# Side-chain swaps in an antibody Fv against a cupin domain protein

The target is an (S)-ureidoglycine aminohydrolase cupin domain-containing protein from Pseudomonadota.

Target sequence: MTIQKFADVTTAELPSLDLPGIDALMKDFATQGTSGAPITFGMFRMSSGEPLAYDYEFDEYKLVLEGEIDVKDESGTTTTFTTGDVIQFAKGDKVVFSSASTGLAFYVAQR

Starting Fv, numbered sequentially along each chain: VH: EVQLQQSGTVLARPGTSVKMSCKASGYTSINLIIHWVKQRPGQGLEWIGSILLSYRYSNYKQKFKGKAKLTAVTSASTAYMEVNSLTNEDSAVYYCTRQYLGGNPTYWGQGTLVTVSA VL: DIQMTQTTSSLSASLGDRVTIGCRASQDILTKLNWYQQKPDGAVRLLIYYAQVLESGVPSRFSGSGSGTHFSLTISNLEQEDIGTYFCHQDETHRWTFGSGTKLEIK

The two are predicted to dock like this:
């Protein structure tokens, strides 16, 4: 049994996904669990540039903390999420991330 | 659920090239990254580079730039590695292994043995 | 690049033993540490990812621990099929690096 603090995650420096033309930063901070269905939390920043296509192989929630993140689904519908909004992703979802400016999100994924 | 099938053993002469393949079957993902790893006889594992199949964007360890060339046919979920100007130092088993972008690595191919001899 | 160090190159142990294999990273990799088993025939499989998560189908006698720069793999109740070489691997960066491996032999 352990309560553990992860300080200052919302201001932590995030590494780039290092994809040409795509301004996306991401860092996993911790994983809890030893088998079955582990959970991982981290931070994601999407900024203006080329959009990021992503196919989910796991369930995830993102909470937008700053700015805006646009998510386009397979139907072609784009939804804008802003501060306080939660985005639900399920295994098998195929999405495209973008932002007109920049958006920062906390996430928890089952992975 | 995802399996990686690599091409067969290669016997090659010094100075020639070899092109080997790694086919992913099962679940197909736009975020599929194939990594290539070299293991010389009796040695450890050495990362060569990776390719993100959907964008065909590749990264290389510095010593392999110009020596190895990573390509892909995205519609066939197949990655290729060509190793040129073969020498005895290139005799190794070459593995491919799968990772999804932002996730953990999972499956390994069975390896391709390349033997370079005069 | 991040250097991964396994100081023990080989271990000899008896069936039923508990063995622990260590791995150190040259810089903080959080929990982005994986353990692989390479069988004598060359086949490689993932055992542990995120330092502690057991891959599906891997026996529960395998476990992993650690974070930051110090990590270990433990095999309890050693079985004959556990013969092989164990590698640690970091994927904190896309420029992967591996430990040199620890060969496990049954005496």
């Amino acid at each position: 049994m352990t309560i553990q603090k992860f300080a200052d995650v919302t201001t932590a420096e995030l590494p780039s996904l290092d994809l040409p033309g795509i301004d996306a930063l991401m860092k996993d901070f911790a994983t809890q669990g030893t088998s079955g269905a582990p959970i991982t939390f981290g931070m994601f920043r999407m900024s203006s540039g080329e959009p990021l296509a992503y196919d989910y192989e796991f369930d995830e929630y993102k909470l937008v903390l700053e700015g805006e993140i646009d998510v386009k689904d397979e139907s072609g519908t784009t939804t804008t999420f802003t501060t306080g909004d939660v985005i639900q992703f399920a295994k098998g979802d195929k999405v495209v991330f973008s932002s007109a400016s920049t958006g920062l999100a906390f996430y928890v994924a089952q992975r | 659920e995802v399996q990686l099938q690599q091409s067969g053993t290669v016997l090659a002469r010094p100075g020639t090239s070899v092109k080997m393949s790694c086919k992913a079957s099962g679940y197909t993902s736009i975020n599929l990254i194939i990594h290539w790893v070299k293991q010389r006889p009796g040695q450890g594992l050495e990362w060569i580079g990776s390719i993100l199949l959907s964008y065909r964007y590749s990264n290389y360890k510095q010593k392999f730039k110009g020596k190895a060339k990573l390509t892909a046919v995205t519609s066939a979920s197949t990655a290729y590695m060509e190793v040129n100007s073969l020498t005895n130092e290139d005799s190794a088993v070459y593995y491919c292994t799968r990772q999804y972008l932002g996730g953990n690595p999972t499956y390994w191919g069975q390896g391709t043995l390349v033997t370079v001899s005069a | 690049d991040i250097q991964m160090t396994q100081t023990t190159s080989s271990l000899s142990a008896s069936l039923g033993d508990r063995v622990t294999i260590g791995c150190r990273a040259s810089q903080d990799i959080l929990t982005k540490l994986n353990w692989y088993q390479q069988k004598p025939d060359g086949a490689v499989r993932l055992l542990i990812y995120y330092a502690q998560v057991l891959e599906s189908g891997v026996p529960s006698r395998f476990s992993g621990s650690g974070s930051g720069t110090h990590f270990s793999l433990t095999i309890s109740n050693l079985e004959q099929e556990d013969i092989g070489t164990y590698f640690c691997h970091q994927d904190e960066t896309h420029r992967w690096t591996f430990g040199s491996g620890t060969k496990l032999e049954i005496k």

Every structure and every effect on binding described here is a computed prediction, not a measurement.

## VH N to Y at position 31; VL V to S at position 53

Q: In the starting design, our reference, VH N31 rests against target Y54 and hydrogen-bonds to the target D55 backbone. VL V53 touches target T34 and P38. Do these swaps damage the interface?

A: Yes, predicted binding suffers badly, and the reference stays. The candidate cannot be placed reliably on the target, so contacts cannot show which swap is responsible.

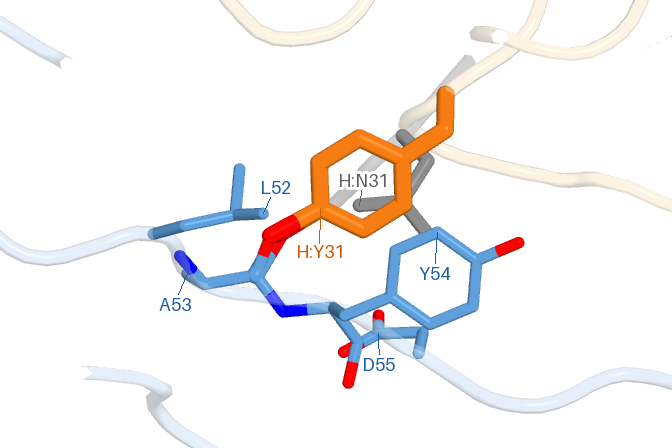
VH N to Y at position 31, with the old side chain gray, the new one orange, and target A53, Y54 and D55 blue. These views use one predicted model apiece and draw its polar contacts as dashes; the text counts only contacts that most of the models share.

## VH S to R at position 29, Y to W at position 100, G to Y at position 102

Q: VH S29 hydrogen-bonds to target E57, VH Y100 lies against target E57 and F58, and the VH G102 backbone bonds to target R111. Is this candidate likely to be stickier?

A: No, it is predicted to be less sticky and is dropped. VH R29 touches target D55, VH W100 hydrogen-bonds to target E57, and VH Y102 meets target M26. Both original hydrogen bonds disappear and VH Y27 leaves target E57, losses that may outweigh the gains.

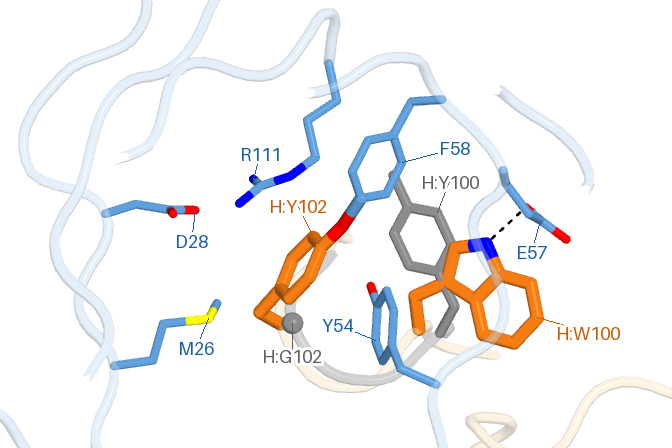
VH G to Y at position 102 and Y to W at position 100, with target M26, E57, F58 and R111.

## VH I to V at position 30, Y to R at position 57

Q: VH I30 lies along target A53, Y54 and D55, bonding to the last through its backbone. VH Y57 touches target D18 and P20. Is this pair a gain or a loss?

A: Seemingly neither: the prediction is a wash, and the reference stays. VH V30 preserves the isoleucine's contacts. VH R57 keeps target P20 and forms a salt bridge and a backbone hydrogen bond with target D18. The cost of stripping water from the charges may cancel that benefit.

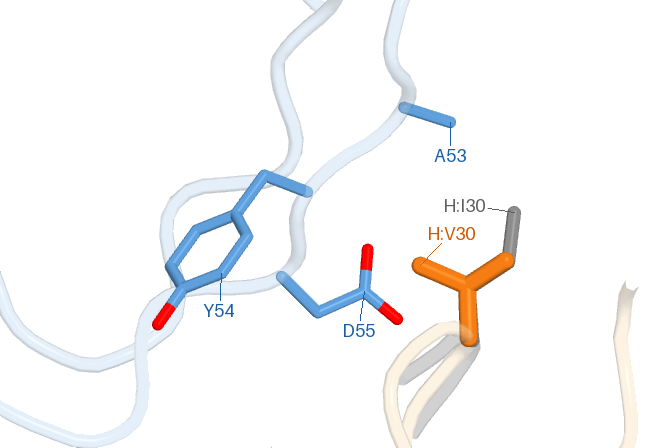
VH I to V at position 30, with target A53, Y54 and D55.

## VH N to D at position 31, G to D at position 102; VL Q to Y at position 52

Q: VH N31 and G102 hydrogen-bond to target D55 and R111, respectively. VL Q52 bonds to the target backbone at T31 and G33 and touches T34. Do these swaps strengthen the hold?

A: No, modelled binding gets far weaker, and none is kept. No dependable arrangement emerges. Added negative charge near target D55 could be unfavorable, but that is conjecture.

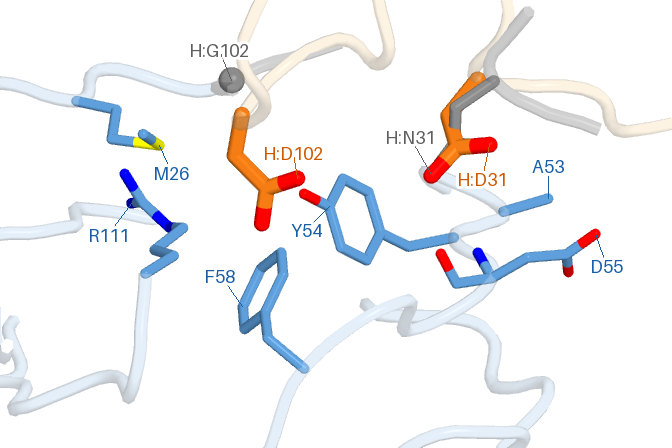
VH N to D at position 31 and G to D at position 102, overlaid on the reference pose near target Y54, D55 and R111.

## VH Y to I at position 55; VL V to S at position 53

Q: VH Y55 leans on target I22 and hydrogen-bonds to the target A53 backbone. VL V53 meets target T34 and P38. Does this pair harm the interface?

A: Yes, computed binding suffers severely, and the candidate is discarded without a trustworthy bound structure. Both candidates carrying VL S53 fare badly, which casts suspicion on losing valine's nonpolar contact, though neither isolates it.

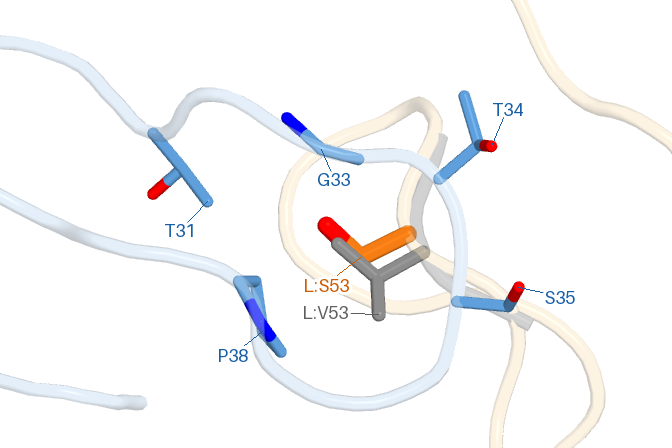
VL V to S at position 53, overlaid on the reference pose near target T34 and P38.

## VH Y to F at position 57, L to Y at position 101

Q: VH Y57 contacts target D18 and P20. VH L101 nestles against target L17 and Y54, its backbone bonding to the latter. Are these swaps likely to make the binder stickier?

A: No, it is expected to be less sticky, so the reference stands. VH F57 keeps only target P20. VH Y101 gains a bond to the target L17 backbone and retains its bond to target Y54, but loses the packing there. VL Y50 trades packing against target R111 for a bond to target D28, and VL Q52 releases target G33. The larger ring may shift how the Fv sits.

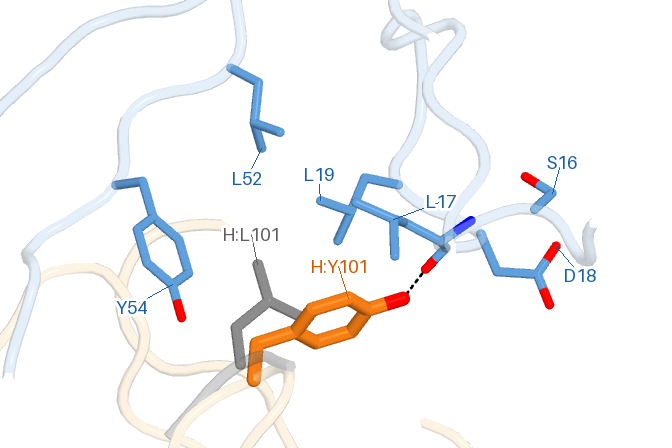
VH L to Y at position 101, with target L17, L19 and Y54.

## VH I to V at position 30

Q: VH I30 contacts target A53, Y54 and D55. Taken alone, is this swap a gain or a loss?

A: Apparently neither, as predicted binding is about level, and isoleucine stays. Valine keeps the same contacts, including the backbone hydrogen bond, suggesting that the extra carbon contributes little.

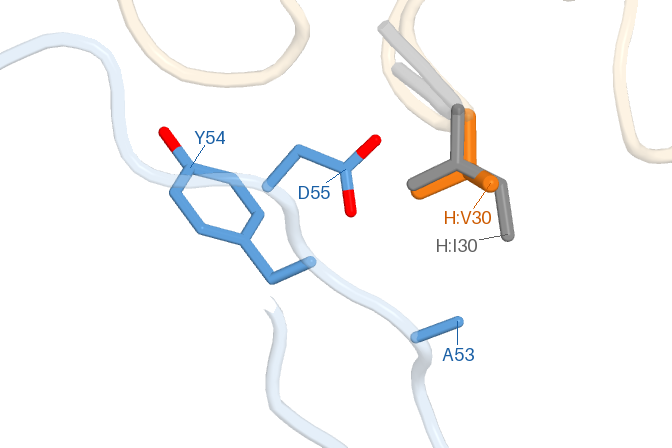
VH I to V at position 30, beside target A53, Y54 and D55.

## VH I to K at position 30, L to I at position 101; VL L to N at position 54

Q: VH I30 and L101 both touch target Y54, among other residues, and VL L54 pairs backbone to backbone with target T34. Does this candidate tighten the grip?

A: No, predicted binding weakens, and the swaps are dropped. VH I101 and VL N54 preserve their predecessors' contacts, but VH K30 loses target Y54. VL Y50 also stops packing against target R111, and VL Q52 loses its bond to target G33. These losses may add up, with no single swap clearly to blame.

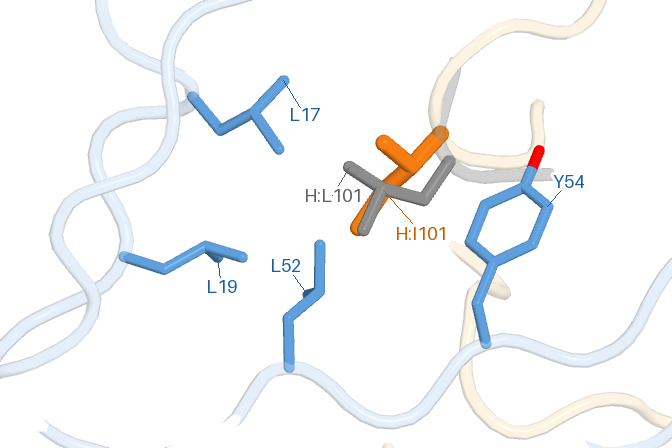
VH L to I at position 101, with target L17 and Y54.

## VL T to Q at position 31

Q: VL T31 only grazes target T31. Does this swap damage the interface?

A: No, it is predicted to benefit binding, and the candidate becomes the reference. VL Q31 settles against target A30 and T31 and hydrogen-bonds to the latter's backbone. Glutamine's longer reach probably bridges a gap that threonine leaves. Nearby, VL K32 now presses against target D28 but also approaches the like charge of target R111.

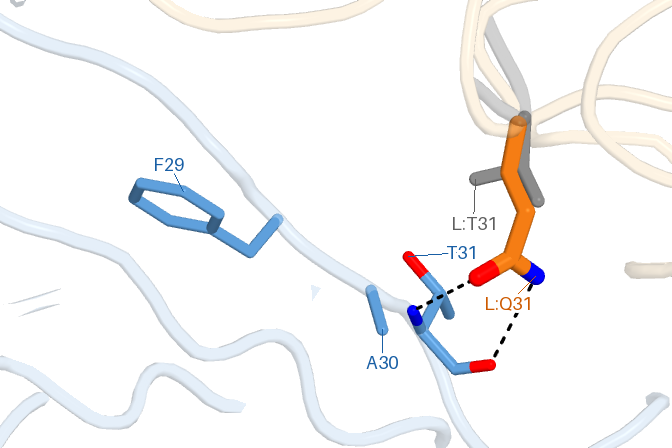
VL T to Q at position 31, with target F29, A30 and T31.

## VH L to Y at position 52, Y to H at position 57, G to F at position 102

Q: VH L52 touches target L19, VH Y57 touches target D18 and P20, and the VH G102 backbone bonds to target R111. Is a stickier binder likely?

A: Yes, it is modelled as stickier, and all three swaps enter the reference. VH Y52 keeps target L19, while VH H57 bonds to the target D18 backbone and touches L19 and P20. VH F102 exchanges glycine's hydrogen bond for contact with target L17, M26 and Y54.

Covering that hydrophobic patch plausibly helps, although the swap is not isolated. The earlier tyrosine here, with different companion swaps, reaches only target M26, so a ring alone is no guarantee.

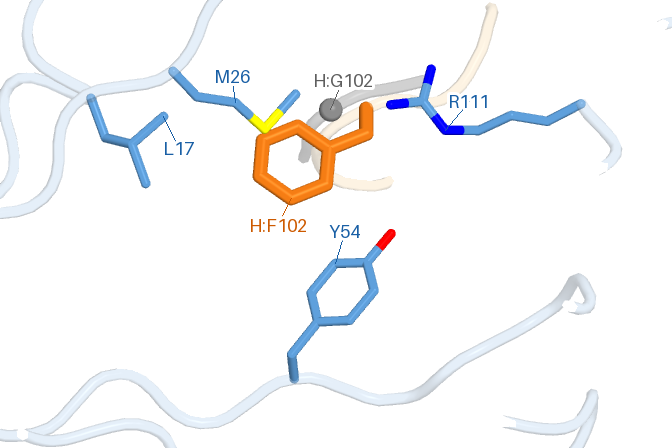
VH G to F at position 102, with target L17, M26, Y54 and R111.

## VL Y to H at position 50, Q to I at position 52

Q: VL Y50 lies against target T31 and R111, hydrogen-bonding to the arginine. VL Q52 bonds to the target backbone at T31 and G33. Is this pair a gain or a loss?

A: Seemingly a gain in predicted binding, and both swaps carry forward. VL H50 touches and hydrogen-bonds to target T31, while VL I52 rests on target T34. A compact polar ring and a nonpolar neighbor may fit this stretch better, even though the old bonds vanish, VH I30 loses target Y54 and VH H57 loses target L19.

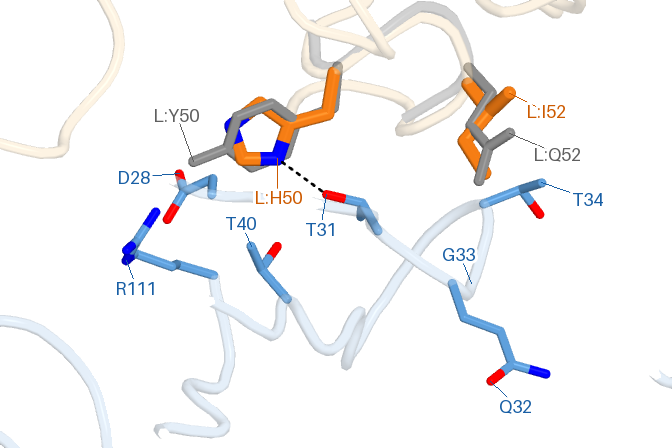
VL Y to H at position 50 and Q to I at position 52, with target T31, G33, T34 and R111.

## VH Y to N at position 100; VL Y to P at position 49, I to E at position 52

Q: VH Y100 contacts target E57, framework residue VL Y49 contacts target R111, and VL I52 contacts target T34. Do these swaps strengthen the hold?

A: No, computed binding gets much weaker, and the reference stays. VL P49 and E52 make no lasting target contact, VL Q31 loses its packing, and VH L101 loses its bond to target Y54. New polar contacts, including bonds from VH N100 to target Y54 and E57, do not compensate. Proline may distort the base of the VL loop, and glutamate may suit the site poorly.

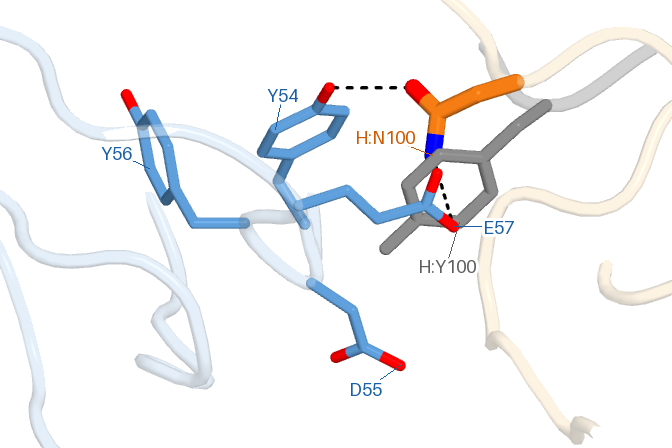
VH Y to N at position 100, with target Y54 and E57.

## VH Y to R at position 55

Q: VH Y55 now sits against target L19 and I22. Does this swap harm the interface?

A: No, predicted binding holds about level, and tyrosine stays. VH R55 loses target L19 but keeps I22, bonds to the target P20 backbone and forms a salt bridge with target E50. The polar gains seem to balance the lost packing.

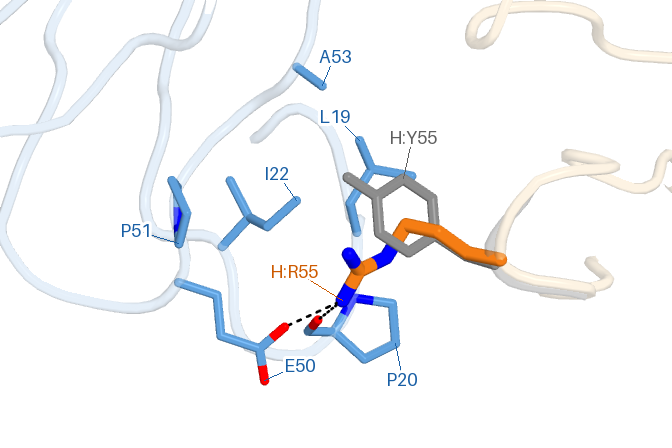
VH Y to R at position 55, with target L19, P20, I22 and E50.

## VL L to V at position 30

Q: VL L30 leans on target F29. Is valine likely to make the binder stickier?

A: No, expected binding is roughly unchanged, and leucine stays. The shorter VL V30 merely brushes target K27, D28 and F29. A new salt bridge between VL E92 and target K27 may offset the looser fit.

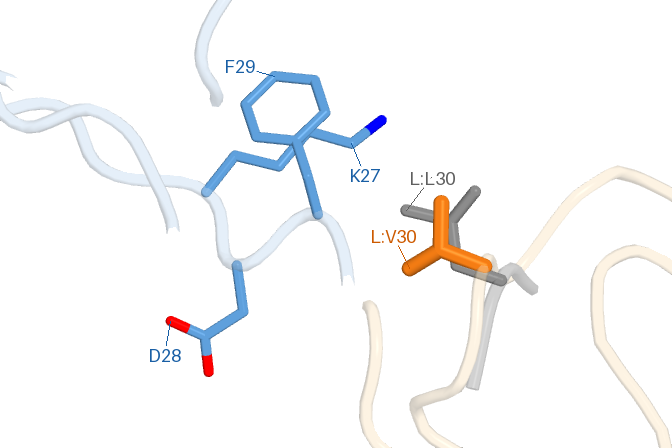
VL L to V at position 30, with target K27, D28 and F29.

## VH Y to L at position 27

Q: VH Y27 rests against target E57. Is this swap a gain or a loss?

A: The prediction suggests a wash, and the reference stands. VH L27 scarcely reaches target E57, while VH I30 regains target Y54 and the VH F102 backbone bonds to target R111. The ring's contact appears minor or replaceable.

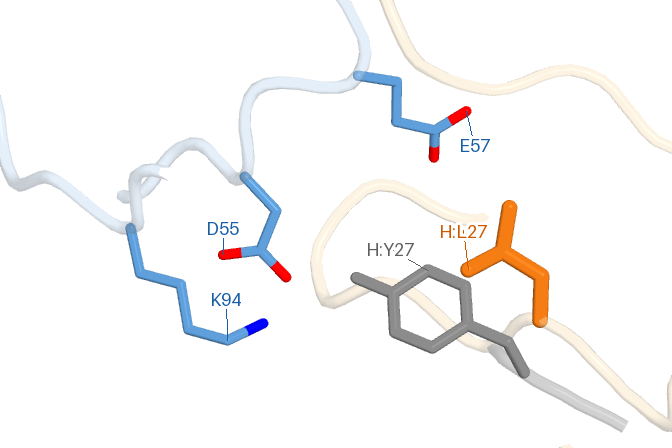
VH Y to L at position 27, with target D55, E57 and K94.

## The swaps carried forward

The best design is the last reference, with far better predicted binding than the start. Its VH carries L to Y at position 52, Y to H at position 57 and G to F at position 102. Its VL carries T to Q at position 31, Y to H at position 50 and Q to I at position 52.

Final sequence: VH: EVQLQQSGTVLARPGTSVKMSCKASGYTSINLIIHWVKQRPGQGLEWIGSIYLSYRHSNYKQKFKGKAKLTAVTSASTAYMEVNSLTNEDSAVYYCTRQYLFGNPTYWGQGTLVTVSA VL: DIQMTQTTSSLSASLGDRVTIGCRASQDILQKLNWYQQKPDGAVRLLIYHAIVLESGVPSRFSGSGSGTHFSLTISNLEQEDIGTYFCHQDETHRWTFGSGTKLEIK

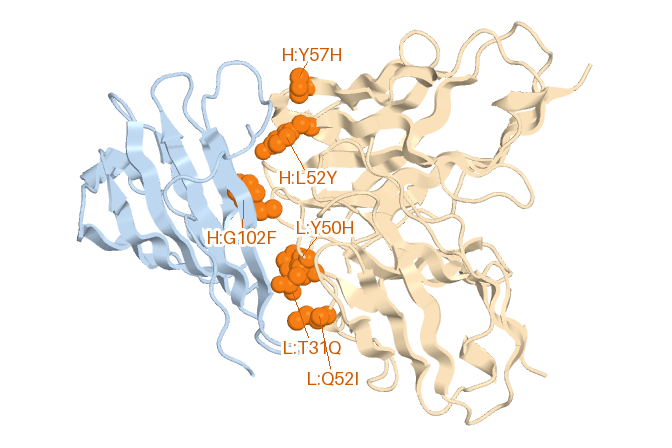
The final complex, with the target pale blue, the binder pale orange and the changed side chains as orange spheres.

## What this target wants from a binder

In VH, the predictions favor hydrophobic L101 and F102 over target L17, M26 and Y54, with the neutral amide of VH N31 bonding to the adjacent target backbone. VH Y52, Y55 and H57 line the target loop from D18 to I22.

In VL, they favor a long polar Q31 and a compact H50 at target T31, with nonpolar VL I52 and V53 against target T34 and P38. VL K32 pairs with target D28, VL Y49 meets target R111, and the VL L54 backbone bonds to target T34. Only VL Q31 shows its benefit in isolation.

The predictions tolerate VH L27, V30, R55 and R57 and VL V30, but the added salt bridges bring no clear gain. They argue against tyrosine or aspartate at VH 31, replacing VH L101, serine at VL 53, and proline at VL 49 with glutamate at VL 52, although each warning rests on swaps made in combination.